The nanobody covered a largely helical surface, rich in arginine and glutamate, on a bacterial pyridoxamine 5'-phosphate oxidase N-terminal domain-containing protein. All structures, and all judgments of whether a replacement helped, harmed or preserved binding, came from computation rather than measurement.

Target sequence: MLTPRAEALIQRARVARLATASSEAEPHVVPICFAYDGMAFYSVLDAKPKRVAAERLKRVRNIRANPRVALLIDEYDEEWSRLQYVLILGEAELLASGEEHARALARLREKYPRYREMSLDAAVVIKIRPRRAIFWSAAEAP

Starting nanobody: EVQLVESGGGVVQPGGSLRLSCVASRISFSSSDMAWYRQTPGNQRDWLATITSKGYAAYADSVKGRFTVSRDNAKNTVYLQMNSLRPEDTALYYCRDLNNDYWGQGTLVTVSS

Predicted complex (target, then binder):
Amino acid sequence: MLTPRAEALIQRARVARLATASSEAEPHVVPICFAYDGMAFYSVLDAKPKRVAAERLKRVRNIRANPRVALLIDEYDEEWSRLQYVLILGEAELLASGEEHARALARLREKYPRYREMSLDAAVVIKIRPRRAIFWSAAEAP
Amino acid sequence: EVQLVESGGGVVQPGGSLRLSCVASRISFSSSDMAWYRQTPGNQRDWLATITSKGYAAYADSVKGRFTVSRDNAKNTVYLQMNSLRPEDTALYYCRDLNNDYWGQGTLVTVSS
Repeated sequence: MLTPRAEALIQRARVARLATASSEAEPHVVPICFAYDGMAFYSVLDAKPKRVAAERLKRVRNIRANPRVALLIDEYDEEWSRLQYVLILGEAELLASGEEHARALARLREKYPRYREMSLDAAVVIKIRPRRAIFWSAAEAP
Repeated sequence: EVQLVESGGGVVQPGGSLRLSCVASRISFSSSDMAWYRQTPGNQRDWLATITSKGYAAYADSVKGRFTVSRDNAKNTVYLQMNSLRPEDTALYYCRDLNNDYWGQGTLVTVSS
């Protein structure tokens, strides 16, 4: 369960950092677009130009080998009293089709206009189910 | 105390159309994703369509191009427009509130000559 302040940060954020690890504990961290439905986070491995296809496959290989992931959503401000982040420790799984896959894509298209223009019905969706959430804010409760 | 009430079912000829409605009696409808399912005897419920709280829709392959989901948040209602109906569309049709996991009682659609 997330606090209202953590949910507010999640809802306004457009990019998160997804950390995965190989079976040998080799870390991998990349930026992702995401949608949150109040229960899980979703990101799509889309056809947008990205670095080589191998980087895309690494996330998939890591998640299949080790579903434990971390998702960081943060906010930088030159007024440091406004610094915040949410760290989500969770488990990832891959969705290729079906009802939840279709709902995830609908949520992503709702949030990101660019996805409305793309053929994503066959794209893999990463679902991240939170196990633990850590909210931090430099502004203490006054 | 949430109730979802489907209506609009009935008997229709193949190739015909029906519009189903699902009325919610809860104040949170405008923030919920809603979905339609159908069930034939002896089978699990099949997902047909989902509409997000802001109106973005997704469909199962079996109904794409024939069925359209829409919503009217002012009336707490979600609709399923079903066109070009076939005998295999005969089923009990349910709506579901995906955010709160509530189901309606269902409305029967029969497509027969």

Numbering ran sequentially along each chain, not by an antibody scheme. At the start, binder Asp33 in CDR1 formed salt bridges with target Arg103 and Arg107, while CDR2 lay along target Ala102, Arg103, Ala106 and Glu110. From the binder framework, Tyr37 and Trp47 met target Glu99, and Lys64 paired with target Asp121. Each round modified the running best, initially this design, and was compared with it.

Round 1 put threonine in place of Ser53, leucine in place of Arg96 and isoleucine in place of Leu98. By the model, the variant was far less likely to bind, and it was dropped. In CDR3, Arg96 had formed a salt bridge with target Glu99 and Leu98 had rested against target Arg103, while Ser53 in CDR2 had grazed target Glu110. The variant could not be placed reliably. Losing the charge pair may have mattered, but no replacement was isolated.

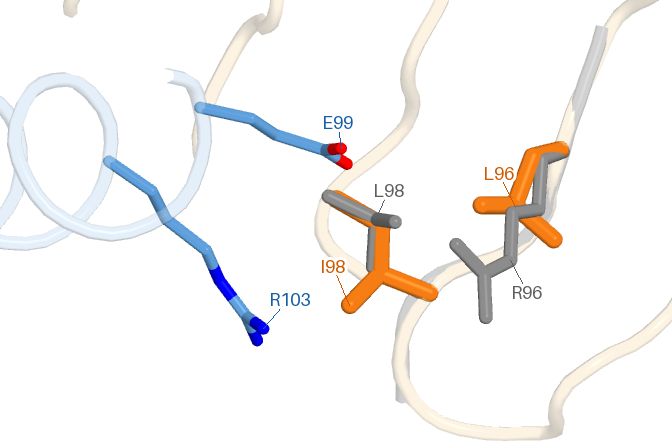
Isoleucine in place of Leu98 and leucine in place of Arg96, overlaid on the earlier pose near target Glu99 and Arg103, with old side chains gray, new ones orange and target residues blue. Dashes in these pictures mark polar contacts in a single prediction; the description keeps to bonds found in a majority of the models.

Round 2 introduced arginine in place of Ser31, isoleucine in place of Tyr56 and isoleucine in place of Leu98. This design was modelled as more likely to bind and became the running best. Tyr56 in CDR2 had contacted target Glu110 and hydrogen-bonded to target Arg116; Ile56 lay against target Ala106 and Glu110, plausibly a good nonpolar match for the alanine. Arg31 in CDR1 brushed target Arg107, where serine had made no stable contact, and Ile98 kept the packing against target Arg103. Binder Asn99 also gained a hydrogen bond to the backbone of target Asp37. The credit could not be divided among the replacements.

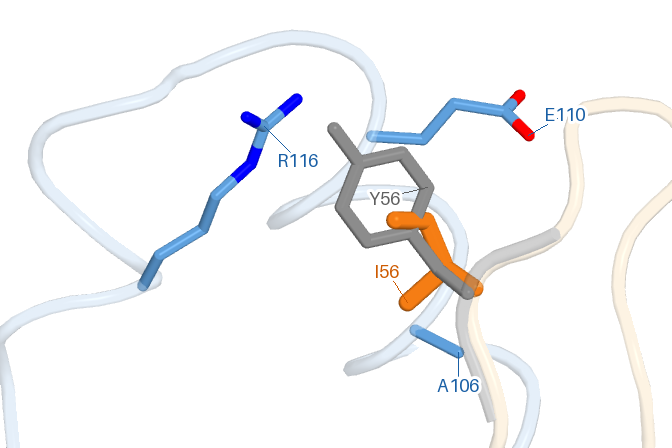
Isoleucine in place of Tyr56, with target Ala106, Glu110 and Arg116.

Round 3 tested isoleucine in place of Phe29 in CDR1. The model rated it more likely to bind, and it was carried forward. Neither side chain touched the target consistently, so the contacts did not explain the gain.

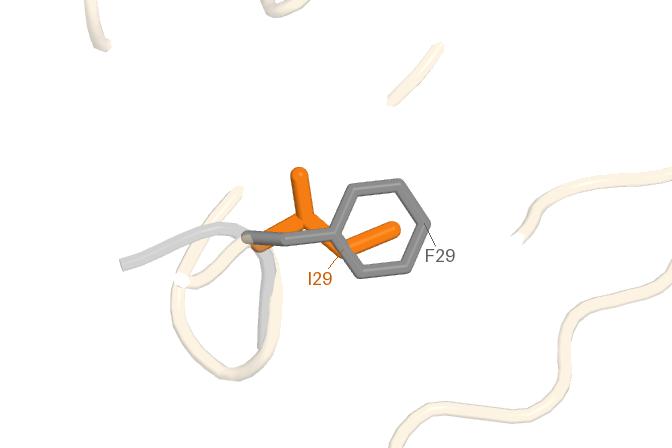
Isoleucine in place of Phe29, with no target residue near enough to draw.

In round 4, tyrosine in place of Asn99 left the nanobody far less likely to bind, by the model, and was discarded. The CDR3 hydrogen bond to the backbone of target Asp37 gave way to a glancing contact. A small amide probably fitted against that backbone better than a bulky ring.

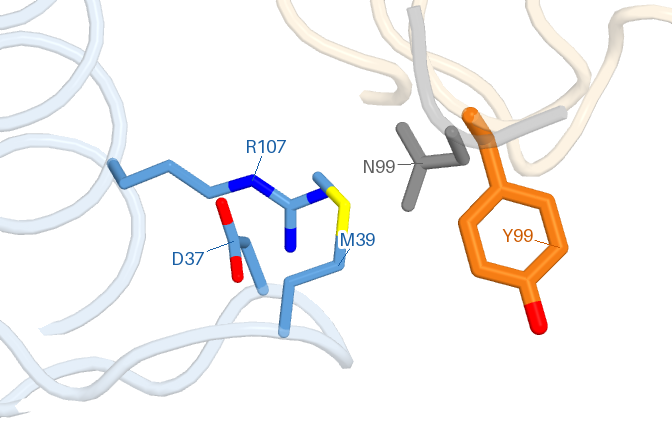
Tyrosine in place of Asn99, with target Asp37, Met39 and Arg107.

Round 5 combined threonine in place of Lys54, valine in place of Ile56 and threonine in place of Asn99. Binding was predicted to be far less likely, and the running best stood. Lys54 had packed against target Glu110 and made a backbone hydrogen bond with it, Ile56 had covered target Ala106 and Glu110, and Asn99 had bonded to target Asp37. No dependable pose emerged, perhaps because three contacting residues were altered at once.

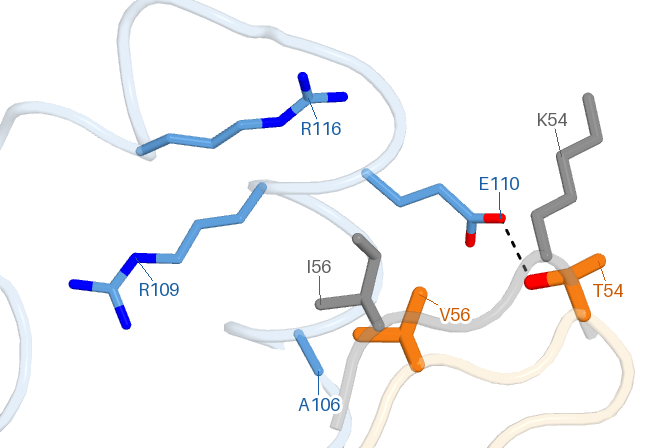
Valine in place of Ile56 and threonine in place of Lys54, with target Ala106, Arg109, Glu110 and Arg116.

Round 6 put leucine in place of Asp33, aspartate in place of Thr52 and histidine in place of Gly55. The variant was about as likely to bind, by the model, and was not adopted. It sat in a different pose. Position 33 exchanged its salt bridges for packing against target Arg109. Position 52, which had contacted target Ala106 and Arg107 and hydrogen-bonded to Glu110, now only skimmed target Ala102, and position 55 lost its faint contact with target Glu110. The tie therefore said little about tolerance of these replacements in the original pose.

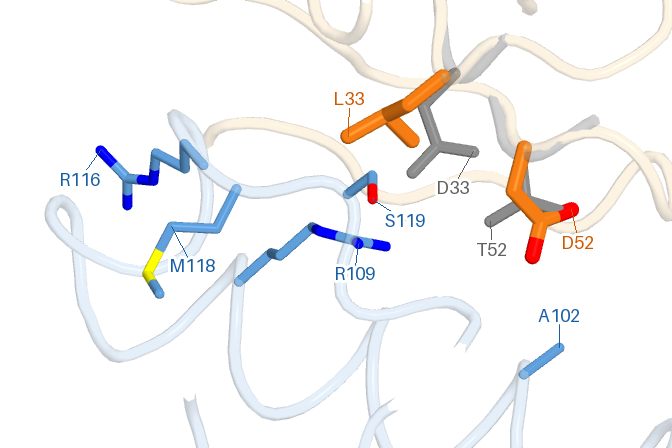
Leucine in place of Asp33 and aspartate in place of Thr52, with the old binder overlaid on the new pose near target Ala102, Arg109, Arg116, Met118 and Ser119.

Round 7 tried glycine in place of Ser53. By the model, this design was more likely to bind, and it became the running best. A marginal contact with target Glu110 became a backbone hydrogen bond, and binder Ile56 gained packing against target Arg109. Glycine allows backbone angles that other residues disfavor, which may have let CDR2 settle against the helix.

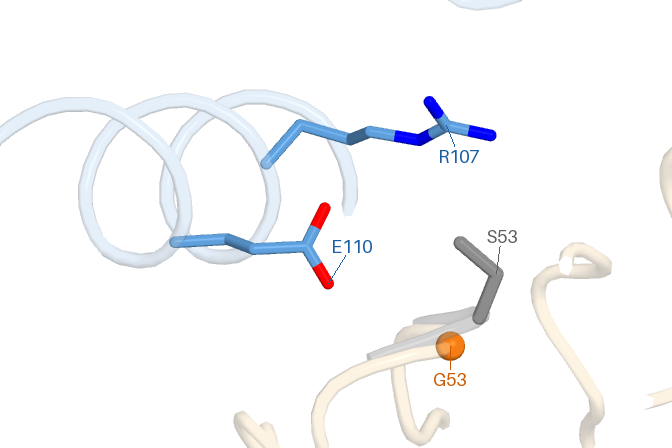
Glycine in place of Ser53, with target Arg107 and Glu110.

In round 8, alanine in place of Gly53 made binding less likely in the model, so glycine stayed. The backbone hydrogen bond to target Glu110 faded to a light touch, and binder Ile56 lost target Arg109. Alanine thus resembled serine, suggesting that even a small side chain hindered the loop's fit.

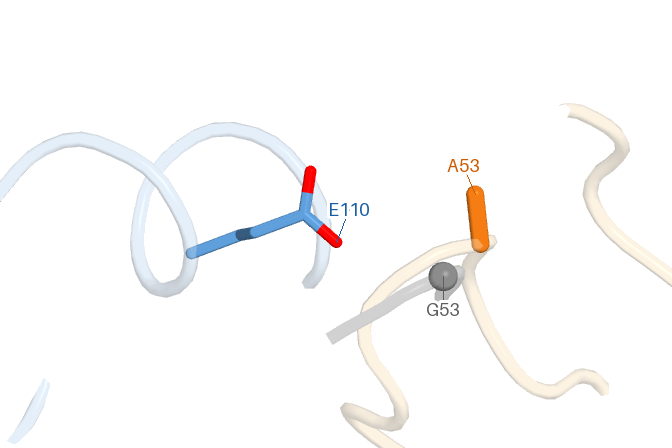
Alanine in place of Gly53, with target Glu110.

Round 9 brought threonine in place of Lys54, asparagine in place of Gly55 and methionine in place of Arg96. The model judged the variant far less likely to bind, and it was set aside. In the running best, Lys54 had engaged target Glu110 closely, whereas Gly55 only grazed it and Arg96 by then scarcely reached target Glu99. The variant had no trustworthy pose. Distortion of the CDR2 turn was a possible cause, though not an isolated one.

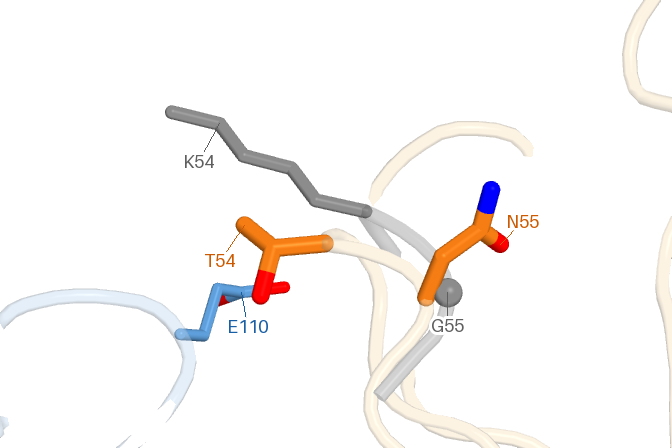
Threonine in place of Lys54 and asparagine in place of Gly55, overlaid on the earlier pose near target Glu110.

Round 10 put serine in place of Asp33. Predicted to be far less likely to bind, this variant was rejected. Aspartate had bridged target Arg103 and Arg107, and with neutral serine the nanobody could not be positioned with confidence. This pose probably depended on the negative charge; leucine had been tolerated here only alongside other replacements and in another pose.

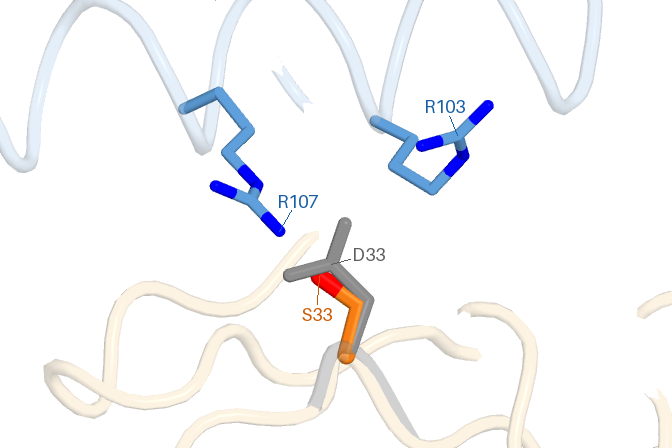
Serine in place of Asp33, overlaid on the earlier pose near target Arg103 and Arg107.

With aspartate in place of Thr50, the round 11 variant was far less likely to bind, by the model, and was not kept. This CDR2 threonine had packed against target Arg103, and the variant yielded no convincing pose. Although an acid might seem suited to arginine, burying a charge, possibly near target Glu99, may have cost more than it returned.

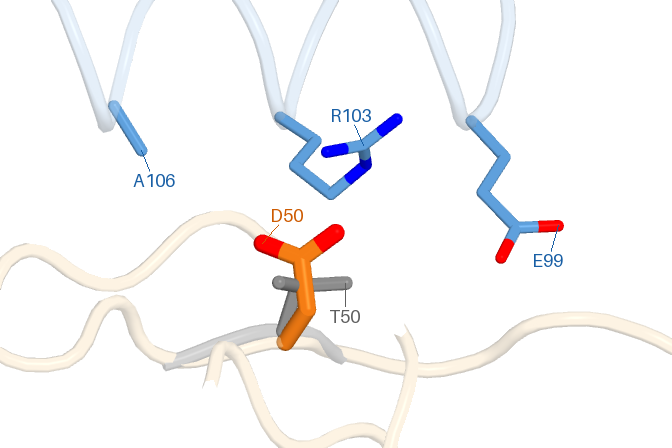
Aspartate in place of Thr50, overlaid on the earlier pose near target Glu99, Arg103 and Ala106.

Round 12 combined serine in place of Gly53, tyrosine in place of Ile56 and serine in place of Ala58. The model found binding far less likely, leaving the running best unchanged. Position 53 lost its hydrogen bond to target Glu110 and merely brushed target Arg107. Tyr56 covered target Ala106, Arg109 and Glu110 but not Arg116, which Ile56 had by then also reached, while Ser58 stayed against target Ala102. Binder Lys54 lost its backbone bond to target Glu110, and binder Lys64 its salt bridge with target Asp121, suggesting that the replacements together had shifted CDR2 and the adjoining framework.

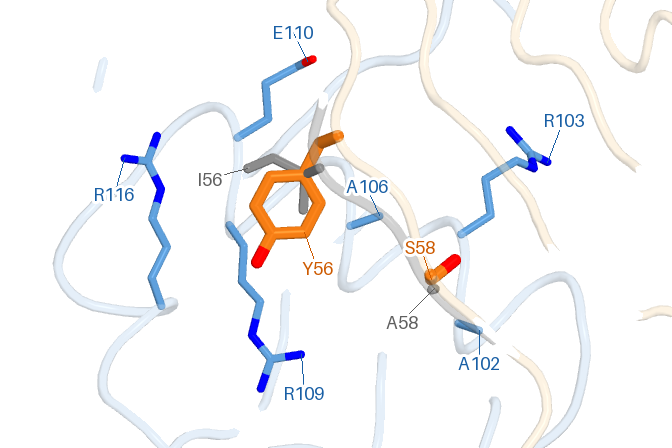
Tyrosine in place of Ile56 and serine in place of Ala58, with target Ala102, Arg103, Ala106, Arg109, Glu110 and Arg116.

Round 13 tested tryptophan in place of Asn99. It was far less likely to bind, by the model, and asparagine was retained. The indole lay against target Asp37 and Gly38, but the hydrogen bond to the target backbone disappeared, as did the contact of binder Ile56 with target Arg109. As with tyrosine, aromatic bulk seemed a poor substitute for that bond.

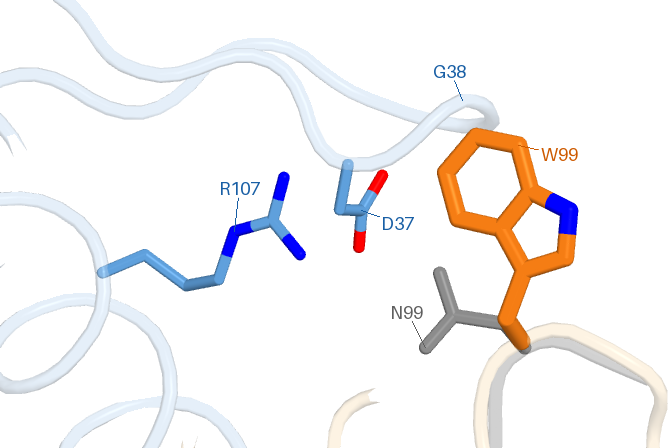
Tryptophan in place of Asn99, with target Asp37, Gly38 and Arg107.

In round 14, proline in place of Lys54 made predicted binding far less likely and was dropped. No reliable pose remained. Proline lacks an amide hydrogen and restricts the chain, so it probably could not keep lysine's backbone hydrogen bond to target Glu110 or the shape of the turn.

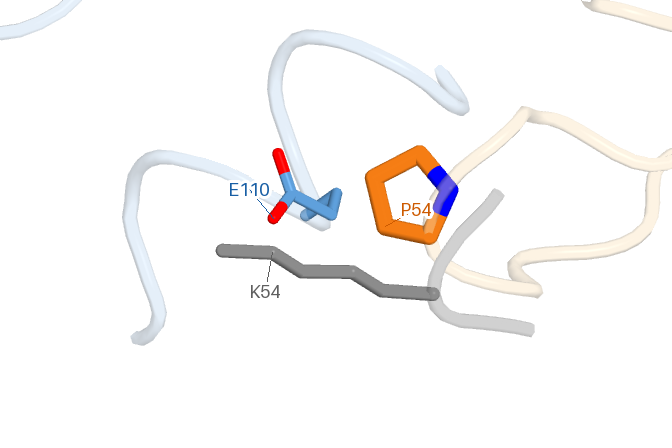
Proline in place of Lys54, with target Glu110.

Round 15 put threonine in place of Ile56. The variant was modelled as less likely to bind, and isoleucine stayed. Threonine kept target Ala106 and Glu110, adding a hydrogen bond to the latter, but gave up target Arg109 and Arg116. Elsewhere, binder Trp47 reached target Gly98 and binder Thr50 bonded to target Glu99, while binder Tyr37 lost Glu99 and binder Thr52 lost Ala106. Binder Asp33 also came close to the like-charged target Asp37. The new contacts apparently did not offset the lost packing and possible repulsion.

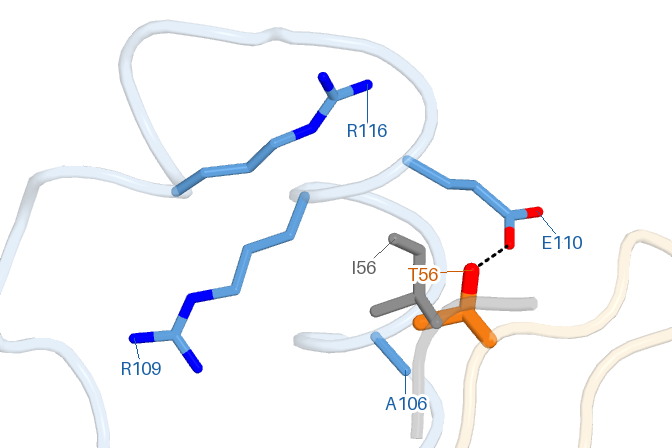
Threonine in place of Ile56, with target Ala106, Arg109, Glu110 and Arg116.

Round 16 tried lysine in place of Arg31. Binding was about equally likely in the model, and arginine was kept. Both basic side chains only skimmed target Arg107, consistent with a peripheral position.

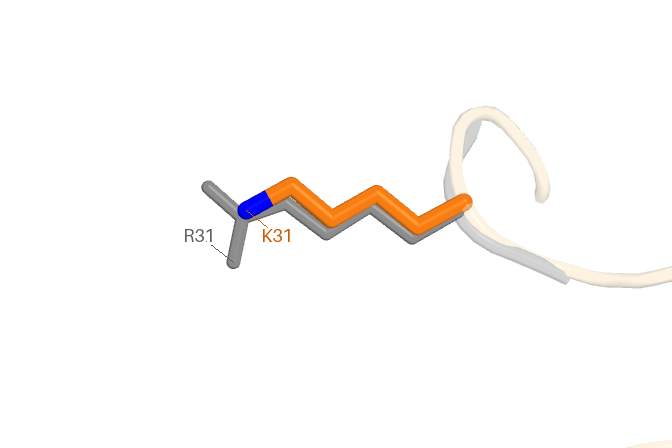
Lysine in place of Arg31, with no target residue near enough to draw.

In round 17, serine in place of Arg31 left the nanobody about as likely to bind, by the model, and the running best stood. Serine made the same slight contact with target Arg107. This suggested that the gain in round 2 had come from Ile56, Ile98 or both.

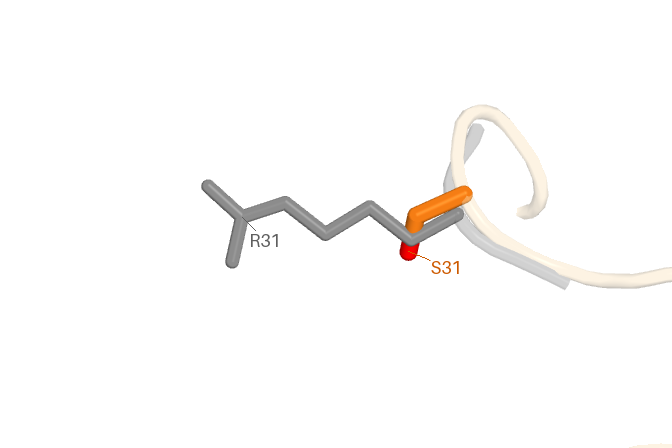
Serine in place of Arg31, with no target residue close enough to show.

The best design overall came from round 7 and carried Ile29, Arg31, Gly53, Ile56 and Ile98. By the model, it was far more likely to bind than the starting nanobody, and its interface was predicted with confidence.

Final nanobody: EVQLVESGGGVVQPGGSLRLSCVASRISISRSDMAWYRQTPGNQRDWLATITGKGIAAYADSVKGRFTVSRDNAKNTVYLQMNSLRPEDTALYYCRDINNDYWGQGTLVTVSS

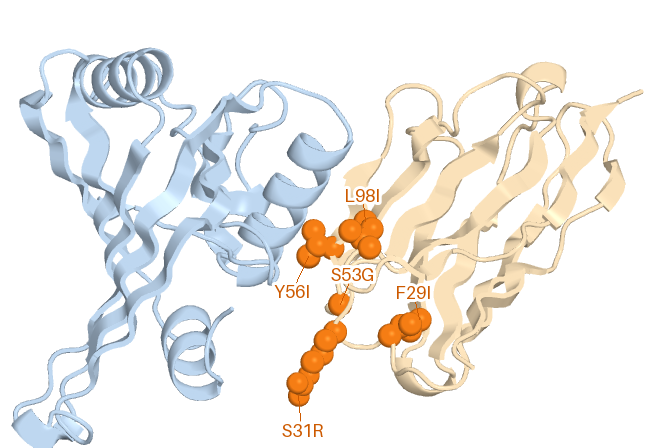
The whole final complex, with the target pale blue, the binder pale orange and side chains that differ from the start as orange spheres.

The predictions favored a binder with an acid at position 33, facing target Arg103 and Arg107, and a CDR2 that held target Glu110 through Thr52 and backbone hydrogen bonds at Gly53 and Lys54. They favored nonpolar isoleucine at position 56 across target Ala106, Arg109, Glu110 and Arg116, small polar asparagine at 99 beside target Asp37, and isoleucine over phenylalanine at the noncontacting position 29. Uncharged Thr50 and Ile98 against target Arg103, Tyr37, Trp47 and Ala58 around target Glu99 and Ala102, and basic Lys64 opposite target Asp121 completed the modelled interface, while position 31 was tolerant. In this pose, the predictions disfavored loss of the charge at 33, aspartate at 50, a side chain at 53, proline at 54, polar threonine at 56 and large aromatics at 99.